Researcher: The target is holo-[acyl-carrier-protein] synthase from Limosilactobacillus reuteri: MIKGIGIDITEIERVKKAATAHSQFIQHVLTPTELEQYSQFSGQRSVEYLAGRWSLKESFAKAYGTGIGANLGFHDIEIIDNQYGAPIVTKSPYNGNAHASVSHTATLVMTEVILESENK

The starting binder is a nanobody, numbered sequentially along its chain: EVQLVESGGGLVQAGGSLRLSCAASGFTSGKPRIDWYRQAPGKQRVVVASITSTGNPNYSNSVKGRFTISRDNAKNTVYLQMNSLKPEDTAVYYCAANPIRSILDFYEYWGQGTQVTVSS

This is the structural model for those sequences.
Amino acid sequence: MIKGIGIDITEIERVKKAATAHSQFIQHVLTPTELEQYSQFSGQRSVEYLAGRWSLKESFAKAYGTGIGANLGFHDIEIIDNQYGAPIVTKSPYNGNAHASVSHTATLVMTEVILESENK
Amino acid sequence: EVQLVESGGGLVQAGGSLRLSCAASGFTSGKPRIDWYRQAPGKQRVVVASITSTGNPNYSNSVKGRFTISRDNAKNTVYLQMNSLKPEDTAVYYCAANPIRSILDFYEYWGQGTQVTVSS
Repeated sequence: MIKGIGIDITEIERVKKAATAHSQFIQHVLTPTELEQYSQFSGQRSVEYLAGRWSLKESFAKAYGTGIGANLGFHDIEIIDNQYGAPIVTKSPYNGNAHASVSHTATLVMTEVILESENK
Repeated sequence: EVQLVESGGGLVQAGGSLRLSCAASGFTSGKPRIDWYRQAPGKQRVVVASITSTGNPNYSNSVKGRFTISRDNAKNTVYLQMNSLKPEDTAVYYCAANPIRSILDFYEYWGQGTQVTVSS
């Protein structure tokens, strides 16, 4: 049973500007494990990764029903690319299956998170 | 005005313990989510523990099982109990809060930090 759906569209340049304007923005958004993946990229690809993780965590928060805030922070959610480049939710407060997807253009990232009850 | 003040740092032998405090004041709700970060010499600042307004903790893998985060909302204080300390835990420890709900209004409050030094 689907328990929640969240989508988000984020301008990649807005994420780049935030990361430039606030020296700790990247560390605020990314878990230590995500930072390891992030460090493997450079240039546009690194900005796409960061924007993707911001947007995925916004989508998760919408699916979860709380939004990001006092009860759900960016570090409560960890999303790691597997060997095929697919985003896998590896840590979250949701006690069920969380599914994530990312697509982007040169300027936009779009993400979706679907929360399901129980494995079958 | 929002203020975060860390205390409790010091020099300790490996295997020892310290308790850090983060006194938080000036928040409208009075119970912000608090993250503890650390920054080792020459390294980037990384999160080690977080606690929600309702007291739900989260830990990085490097400290799980050794560190315990807690809060006393009557005192507006968050604690980080650090046990079984190792030389690699040597860092400046910061507490942080971020009440932001959007990328355009990203803002993060930081304390000044407290030094923890673990000698072998």

Modeller: All structures and binding changes here are computational predictions, not observations.

Researcher: Binder N56 in CDR2 has no steady target contact, while N98 in CDR3 rests against target H28 and hydrogen-bonds to it. If N56T/N98V were the only difference, would binding remain the same?

Modeller: Yes, predicted binding is about the same. T56 stays free, and V98 touches H28 without the hydrogen bond, suggesting that bond matters little. The starting design remains the parent sequence.

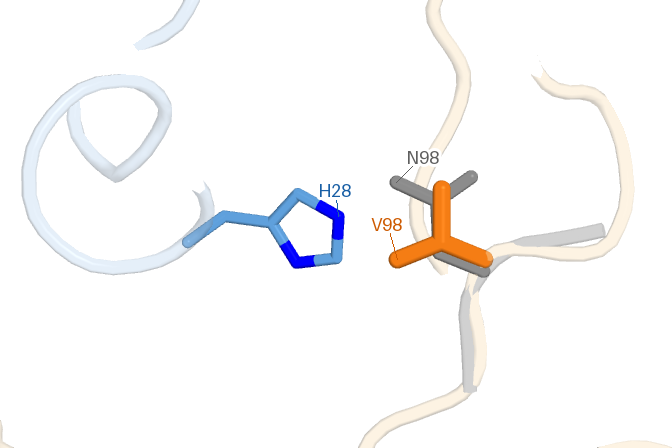
N98V beside target H28, with the old side chain gray, the new one orange and target residues blue. Only one of the repeated predictions is pictured each time, with dashes for its possible hydrogen bonds; the discussion ignores those that don't recur across predictions.

Researcher: Binder R33 in CDR1 salt-bridges target D76. Binder S53 hydrogen-bonds to target A70 and N71, and N58 to H75, D76 and K91, while F106 lies against H22, F25 and H28. True or false: R33E/S53T/N58H/F106P would cost some binding.

Modeller: True, a loss is predicted, so the parent sequence stands. The variant cannot be placed reliably, but glutamate may repel D76, and proline removes an aromatic contact surface.

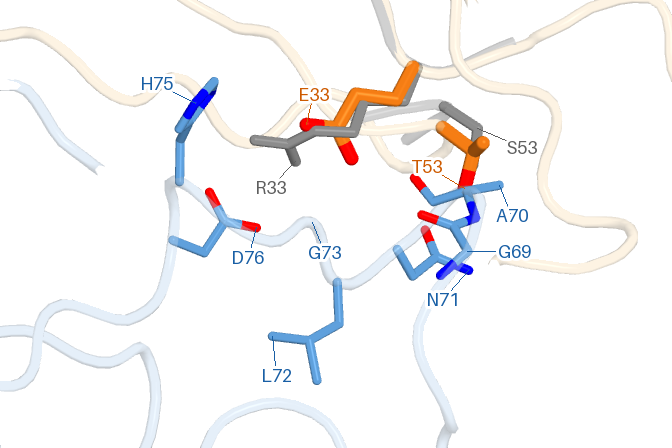
R33E/S53T overlaid on the earlier pose, near target A70, N71, H75 and D76.

Researcher: Binder T52 in CDR2 touches target N71. Is T52A worth it?

Modeller: Probably, yes. A gain in binding is predicted, and T52A is carried forward. A52 still touches N71, and binder S53 now nestles against target A70, though R45 loses target Q24 and N58 its bond to D76. The smaller side chain may let the loop settle closer.

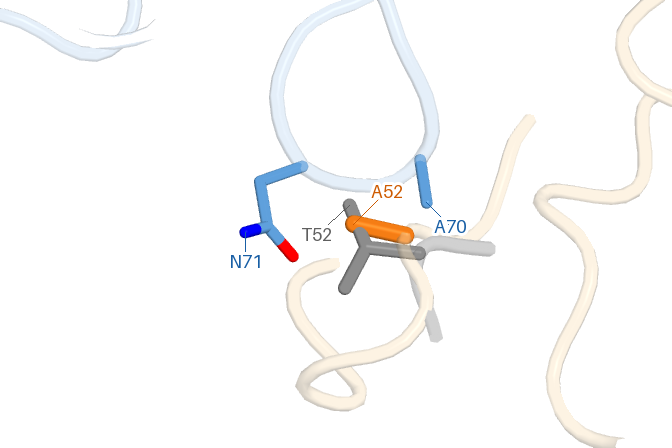
T52A beside target A70 and N71.

Researcher: In CDR3, N98 now has no steady contact, and I103 meets target R14, V15 and W54. Does N98T/I103L weaken the interaction?

Modeller: No, the modelled interaction tightens, and both edits are kept. T98 touches target H28, and L103 adds F25. Binder R101 gains target I68 and F106 a backbone hydrogen bond to H22, while I100 loses W54 and F74. Leucine may fit this largely hydrophobic helical patch better, though either edit could be responsible.

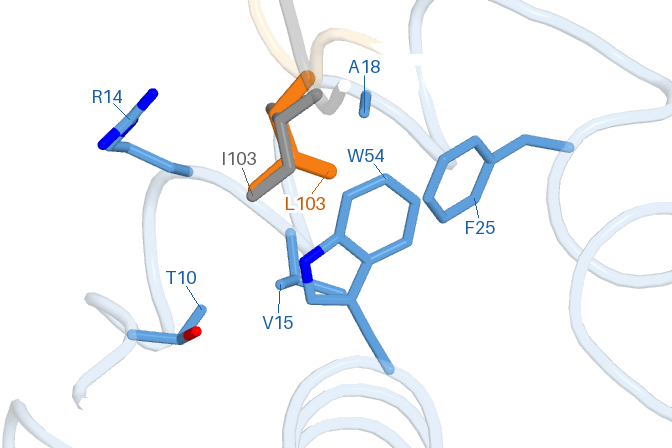
I103L among target R14, V15, A18, F25 and W54.

Researcher: Binder S29 in CDR1 has no steady contact, and A52 touches target N71. What's the binding outcome of S29V/A52T?

Modeller: A large predicted reduction, so neither is kept. No dependable pose emerges. Undoing the helpful alanine edit may contribute, but the contacts don't explain so steep a fall.

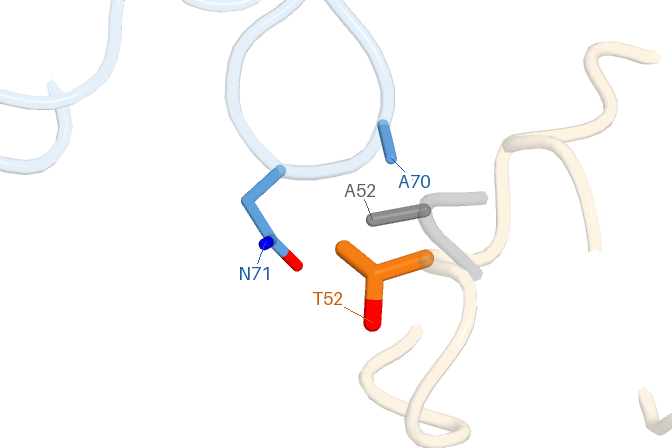
A52T beside target A70 and N71.

Researcher: Binder D35 grazes target H75, T98 touches H28, R101 touches I68, and L103 sits in the patch around W54. With D35V/T98Q/R101Y/L103S as the only difference, would binding stay the same?

Modeller: No, it is predicted to decrease sharply, and the edits are dropped. The pose is uncertain. Small, polar serine could leave the hydrophobic patch unfilled, although the other edits may matter too.

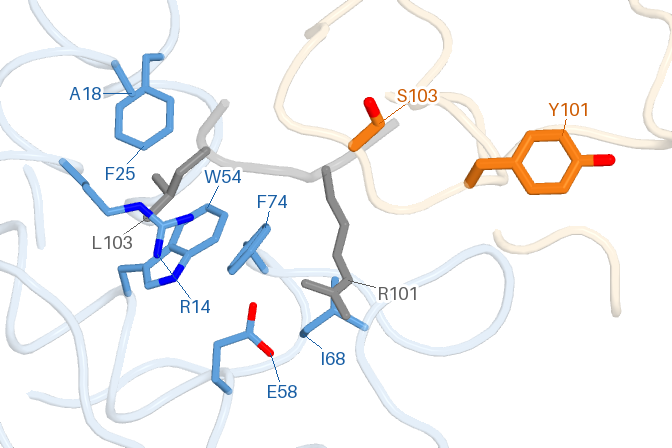
L103S/R101Y overlaid on the earlier pose, near target R14, F25, W54 and I68.

Researcher: Binder R33 still pairs with target D76, and S53 with A70 and N71. Binder I100 has no steady contact, and E108 brushes target Q24 and H28. True or false: R33E/S53T/I100L/E108D would cost binding.

Modeller: True, binding is lost in the prediction, so the parent sequence stays. The binder shifts: E33 hydrogen-bonds to target H75, and T53 touches N71 and makes a backbone bond with D76. L100 stays free, D108 only brushes Q24, and binder Y37 and V47 leave H75. Losing the salt bridge plausibly unsettles this arrangement.

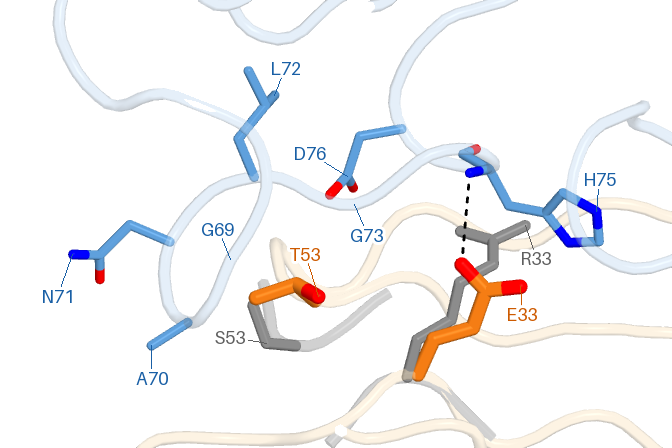
R33E/S53T near target A70, N71, H75 and D76, with the old binder overlaid on the new pose.

Researcher: Binder T98 touches target H28, and F106 lies against H22, F25 and H28, with a backbone bond to H22. Is T98V/F106D worth making?

Modeller: Probably not; binding is predicted to fall steeply, and the pair is discarded. There is no trustworthy pose, but replacing the ring with a short, charged group may leave target F25 poorly covered in this parent sequence.

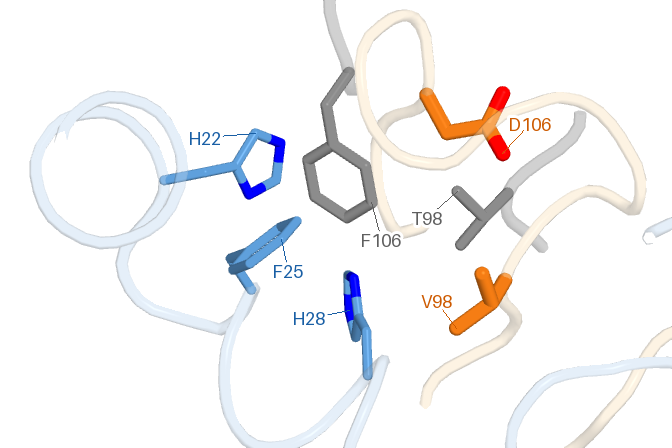
F106D/T98V beside target H22, F25 and H28.

Researcher: Binder A52 touches target N71, P99 and I100 lack steady contacts, and L103 meets target R14, V15, F25 and W54. Does A52T/P99R/I100L/L103Y weaken the interaction?

Modeller: No, it is predicted to tighten greatly, making this the parent sequence. The pose shifts. T52 touches target H75 and hydrogen-bonds to D76, L100 reaches W54, I68 and F74, and Y103 rests on R14 and W54. R99 stays free. Binder R33 trades its salt bridge for contact with target H75 and a bond to H28's backbone. Since A52T and I100L each appeared in losing trials, the gain probably depends on the combination and its new seating.

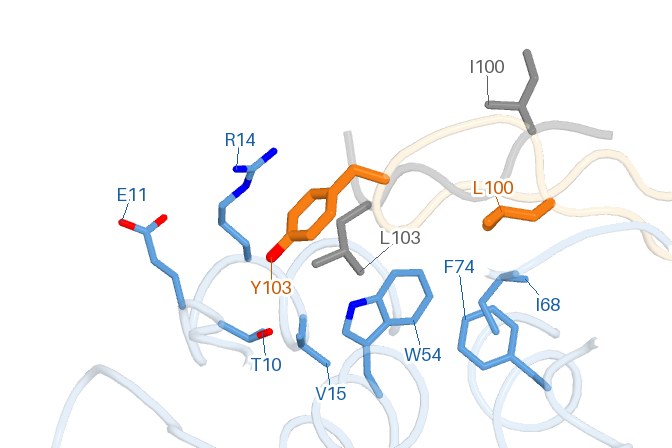
L103Y/I100L among target R14, W54, I68 and F74.

Researcher: Now binder S50 hydrogen-bonds to target H75 and T98 to H28, D105 grazes H22, and F106 contacts F25, H28, V29, W54 and F74. What does S50V/T98Q/D105H/F106L do to binding?

Modeller: A large reduction is predicted, so nothing carries forward. The binder's placement is unclear. Valine cannot make serine's side-chain hydrogen bond, and glutamine may be too long beside H28, but no edit is isolated.

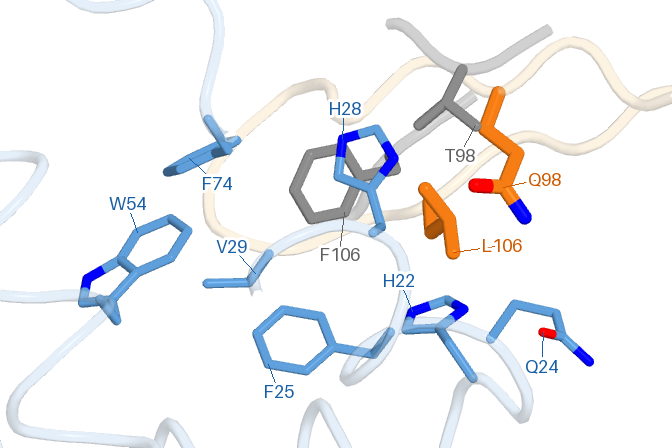
F106L/T98Q near target F25, H28, V29, W54 and F74.

Researcher: Binder N56 hydrogen-bonds to target D76 and T98 to H28. Binder Y103 and L104 both touch target R14 and W54, with L104 also reaching V15 and F25. If only N56T/T98N/Y103L/L104D changed, would binding hold steady?

Modeller: No, computed binding decreases greatly, and the parent sequence stands. The pose shifts, returning binder R33 to target D76. T56 loses its contact, N98 keeps H28, L103 covers the hydrophobic patch, and D104 salt-bridges R14. The salt bridges apparently don't repay what is lost, including N56's bond and the previous seating.

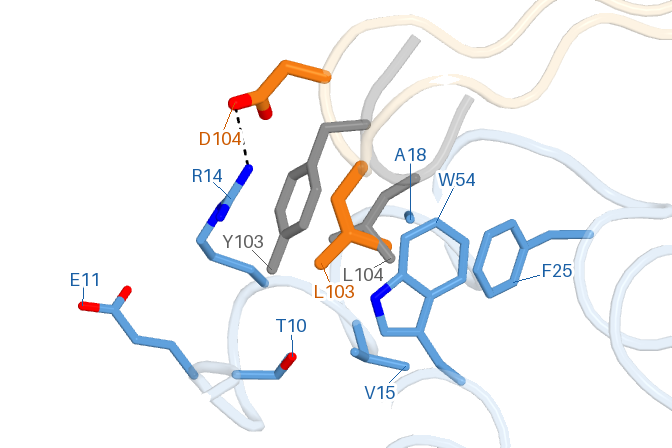
Y103L/L104D among target R14, V15, F25 and W54.

Researcher: Binder T54 in CDR2 touches target N71 and hydrogen-bonds to D76. Binder T98 bonds to target H28, Y103 meets R14 and W54, and F106 occupies the patch around F25 and F74. True or false: T54L/T98V/Y103L/F106D would cost binding.

Modeller: False; it gains predicted binding and becomes the parent sequence. L54 lies against target N71 and D76, V98 touches H28, and D106 hydrogen-bonds to H28. L103 covers R14, V15, A18, F25 and W54. Binder L100 now contacts the same residues F106 did, which may explain why T98V/F106D is tolerated here after faring badly earlier.

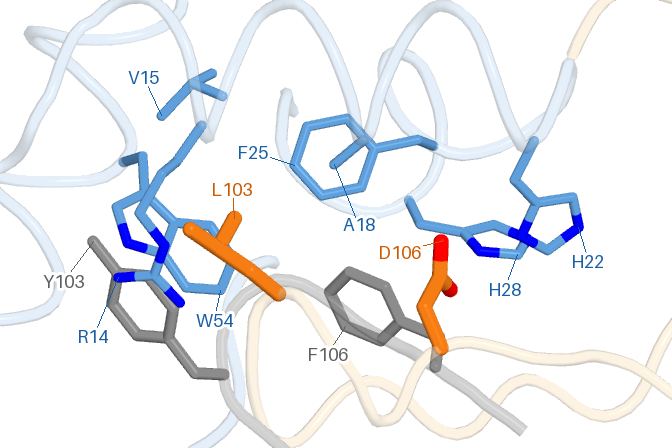
F106D/Y103L near target R14, A18, F25, H28 and W54.

Researcher: Binder R33 hydrogen-bonds to target H75 and the backbone of H28, and V98 touches H28. Would R33H/V98Q be worthwhile?

Modeller: Probably not; binding is predicted to fall sharply, so both are dropped. Q98 still touches H28, but H33 merely rests on H75, with neither hydrogen bond. Histidine probably lacks arginine's reach, though glutamine may share the blame.

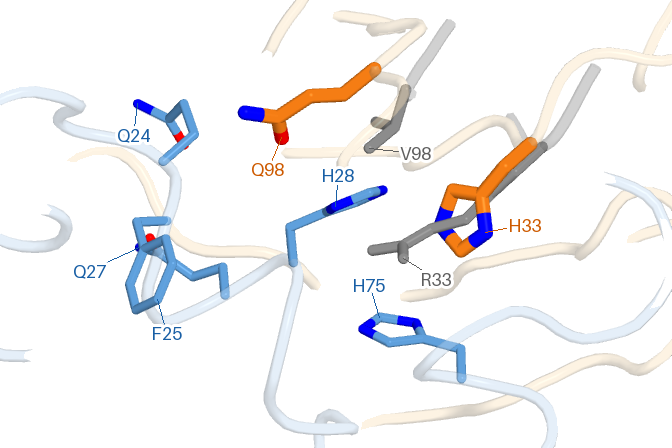
R33H/V98Q near target Q24, Q27, H28 and H75.

Researcher: Binder S50 bonds to target H75, and L100 sits among F25, H28, V29, W54 and F74. Does S50Q/L100Y weaken the interaction?

Modeller: Yes, it greatly weakens the modelled interaction, and neither is kept. No convincing pose is found, but both replacements are larger and may crowd closely fitting sites.

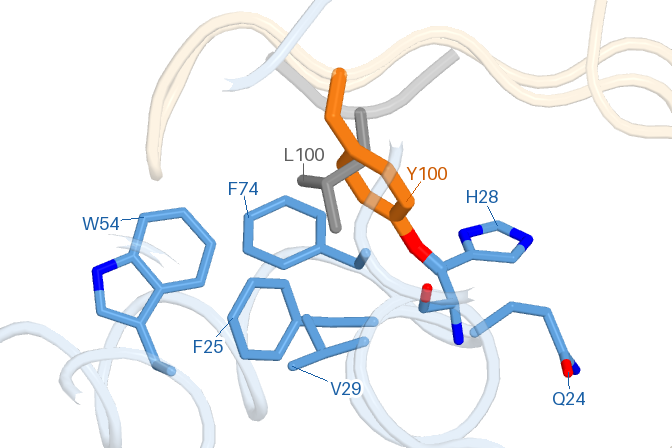
L100Y among target F25, H28, V29, W54 and F74.

Researcher: Binder S53 only skims target A70, while L103 spans R14, V15, A18, F25 and W54. What's the outcome of S53T/L103V?

Modeller: A large reduction in predicted binding, leaving the parent sequence unchanged. The pose is unresolved. Valine may be too short for the patch, but S53T has appeared only in losing trials and could contribute.

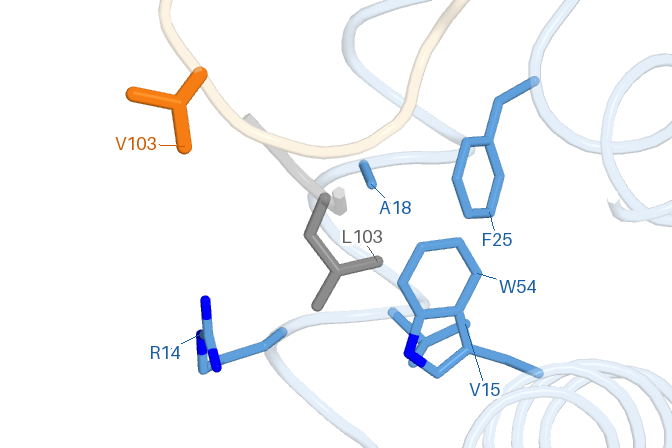
L103V overlaid on the earlier pose, among target R14, V15, A18, F25 and W54.

Researcher: Binder S50, T52 and E108 hydrogen-bond to target H75, D76 and H22 respectively, and R101 touches G69. With S50Y/T52K/R101F/E108Q as the only difference, would binding remain the same?

Modeller: No, it is expected to decrease greatly, and the edits are discarded. The binder finds no clear placement. Bulky tyrosine and long lysine may not fit where small hydroxyl side chains meet H75 and D76.

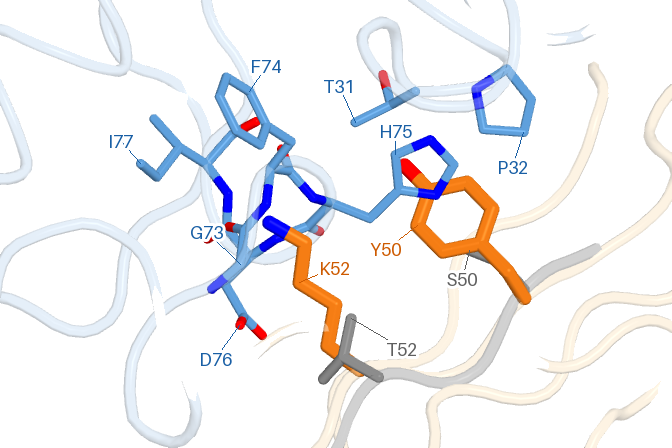
T52K/S50Y overlaid on the earlier pose, near target T31, P32, H75 and D76.

Researcher: Which design is best overall?

Modeller: The one from the twelfth trial, carrying T54L/N98V/P99R/I100L/I103L/F106D relative to the start. It is predicted to bind far better than the starting design, with a confidently modelled interface: EVQLVESGGGLVQAGGSLRLSCAASGFTSGKPRIDWYRQAPGKQRVVVASITSLGNPNYSNSVKGRFTISRDNAKNTVYLQMNSLKPEDTAVYYCAAVRLRSLLDDYEYWGQGTQVTVSS

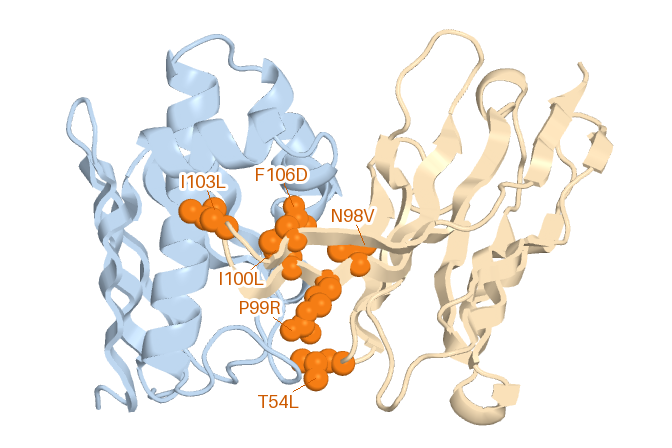
The final complex, with the target pale blue, the binder pale orange and side chains that differ from the start as orange spheres.

Researcher: What does this target want from a binder?

Modeller: The predictions favor hydrophobic CDR3 side chains over target F25 and W54, with binder L100 extending to V29 and F74, and L103 to R14, V15 and A18. Beside target H28, they favor a compact residue at binder position 98, such as valine or threonine. Aspartate at 106 seems acceptable only when other residues cover the hydrophobic surface.

On the polar side, they favor a long arginine at binder position 33 bridging target H28 and H75, and small hydrogen-bonding residues, S50, T52 and N56, facing H75 and D76. Binder N58 adds bonds to target H75 and K91, and E108 to H22, while framework R45 and V47 hold target Q27 and N61 holds E36.

The predictions disfavor designs that replace R33, put glutamine at 98, enlarge 50, put lysine at 52 or tyrosine at 100, or shrink 103 to serine or valine. Those edits all came with others, so each warning is an inference, and a substitution that fares badly in one pose may suit another.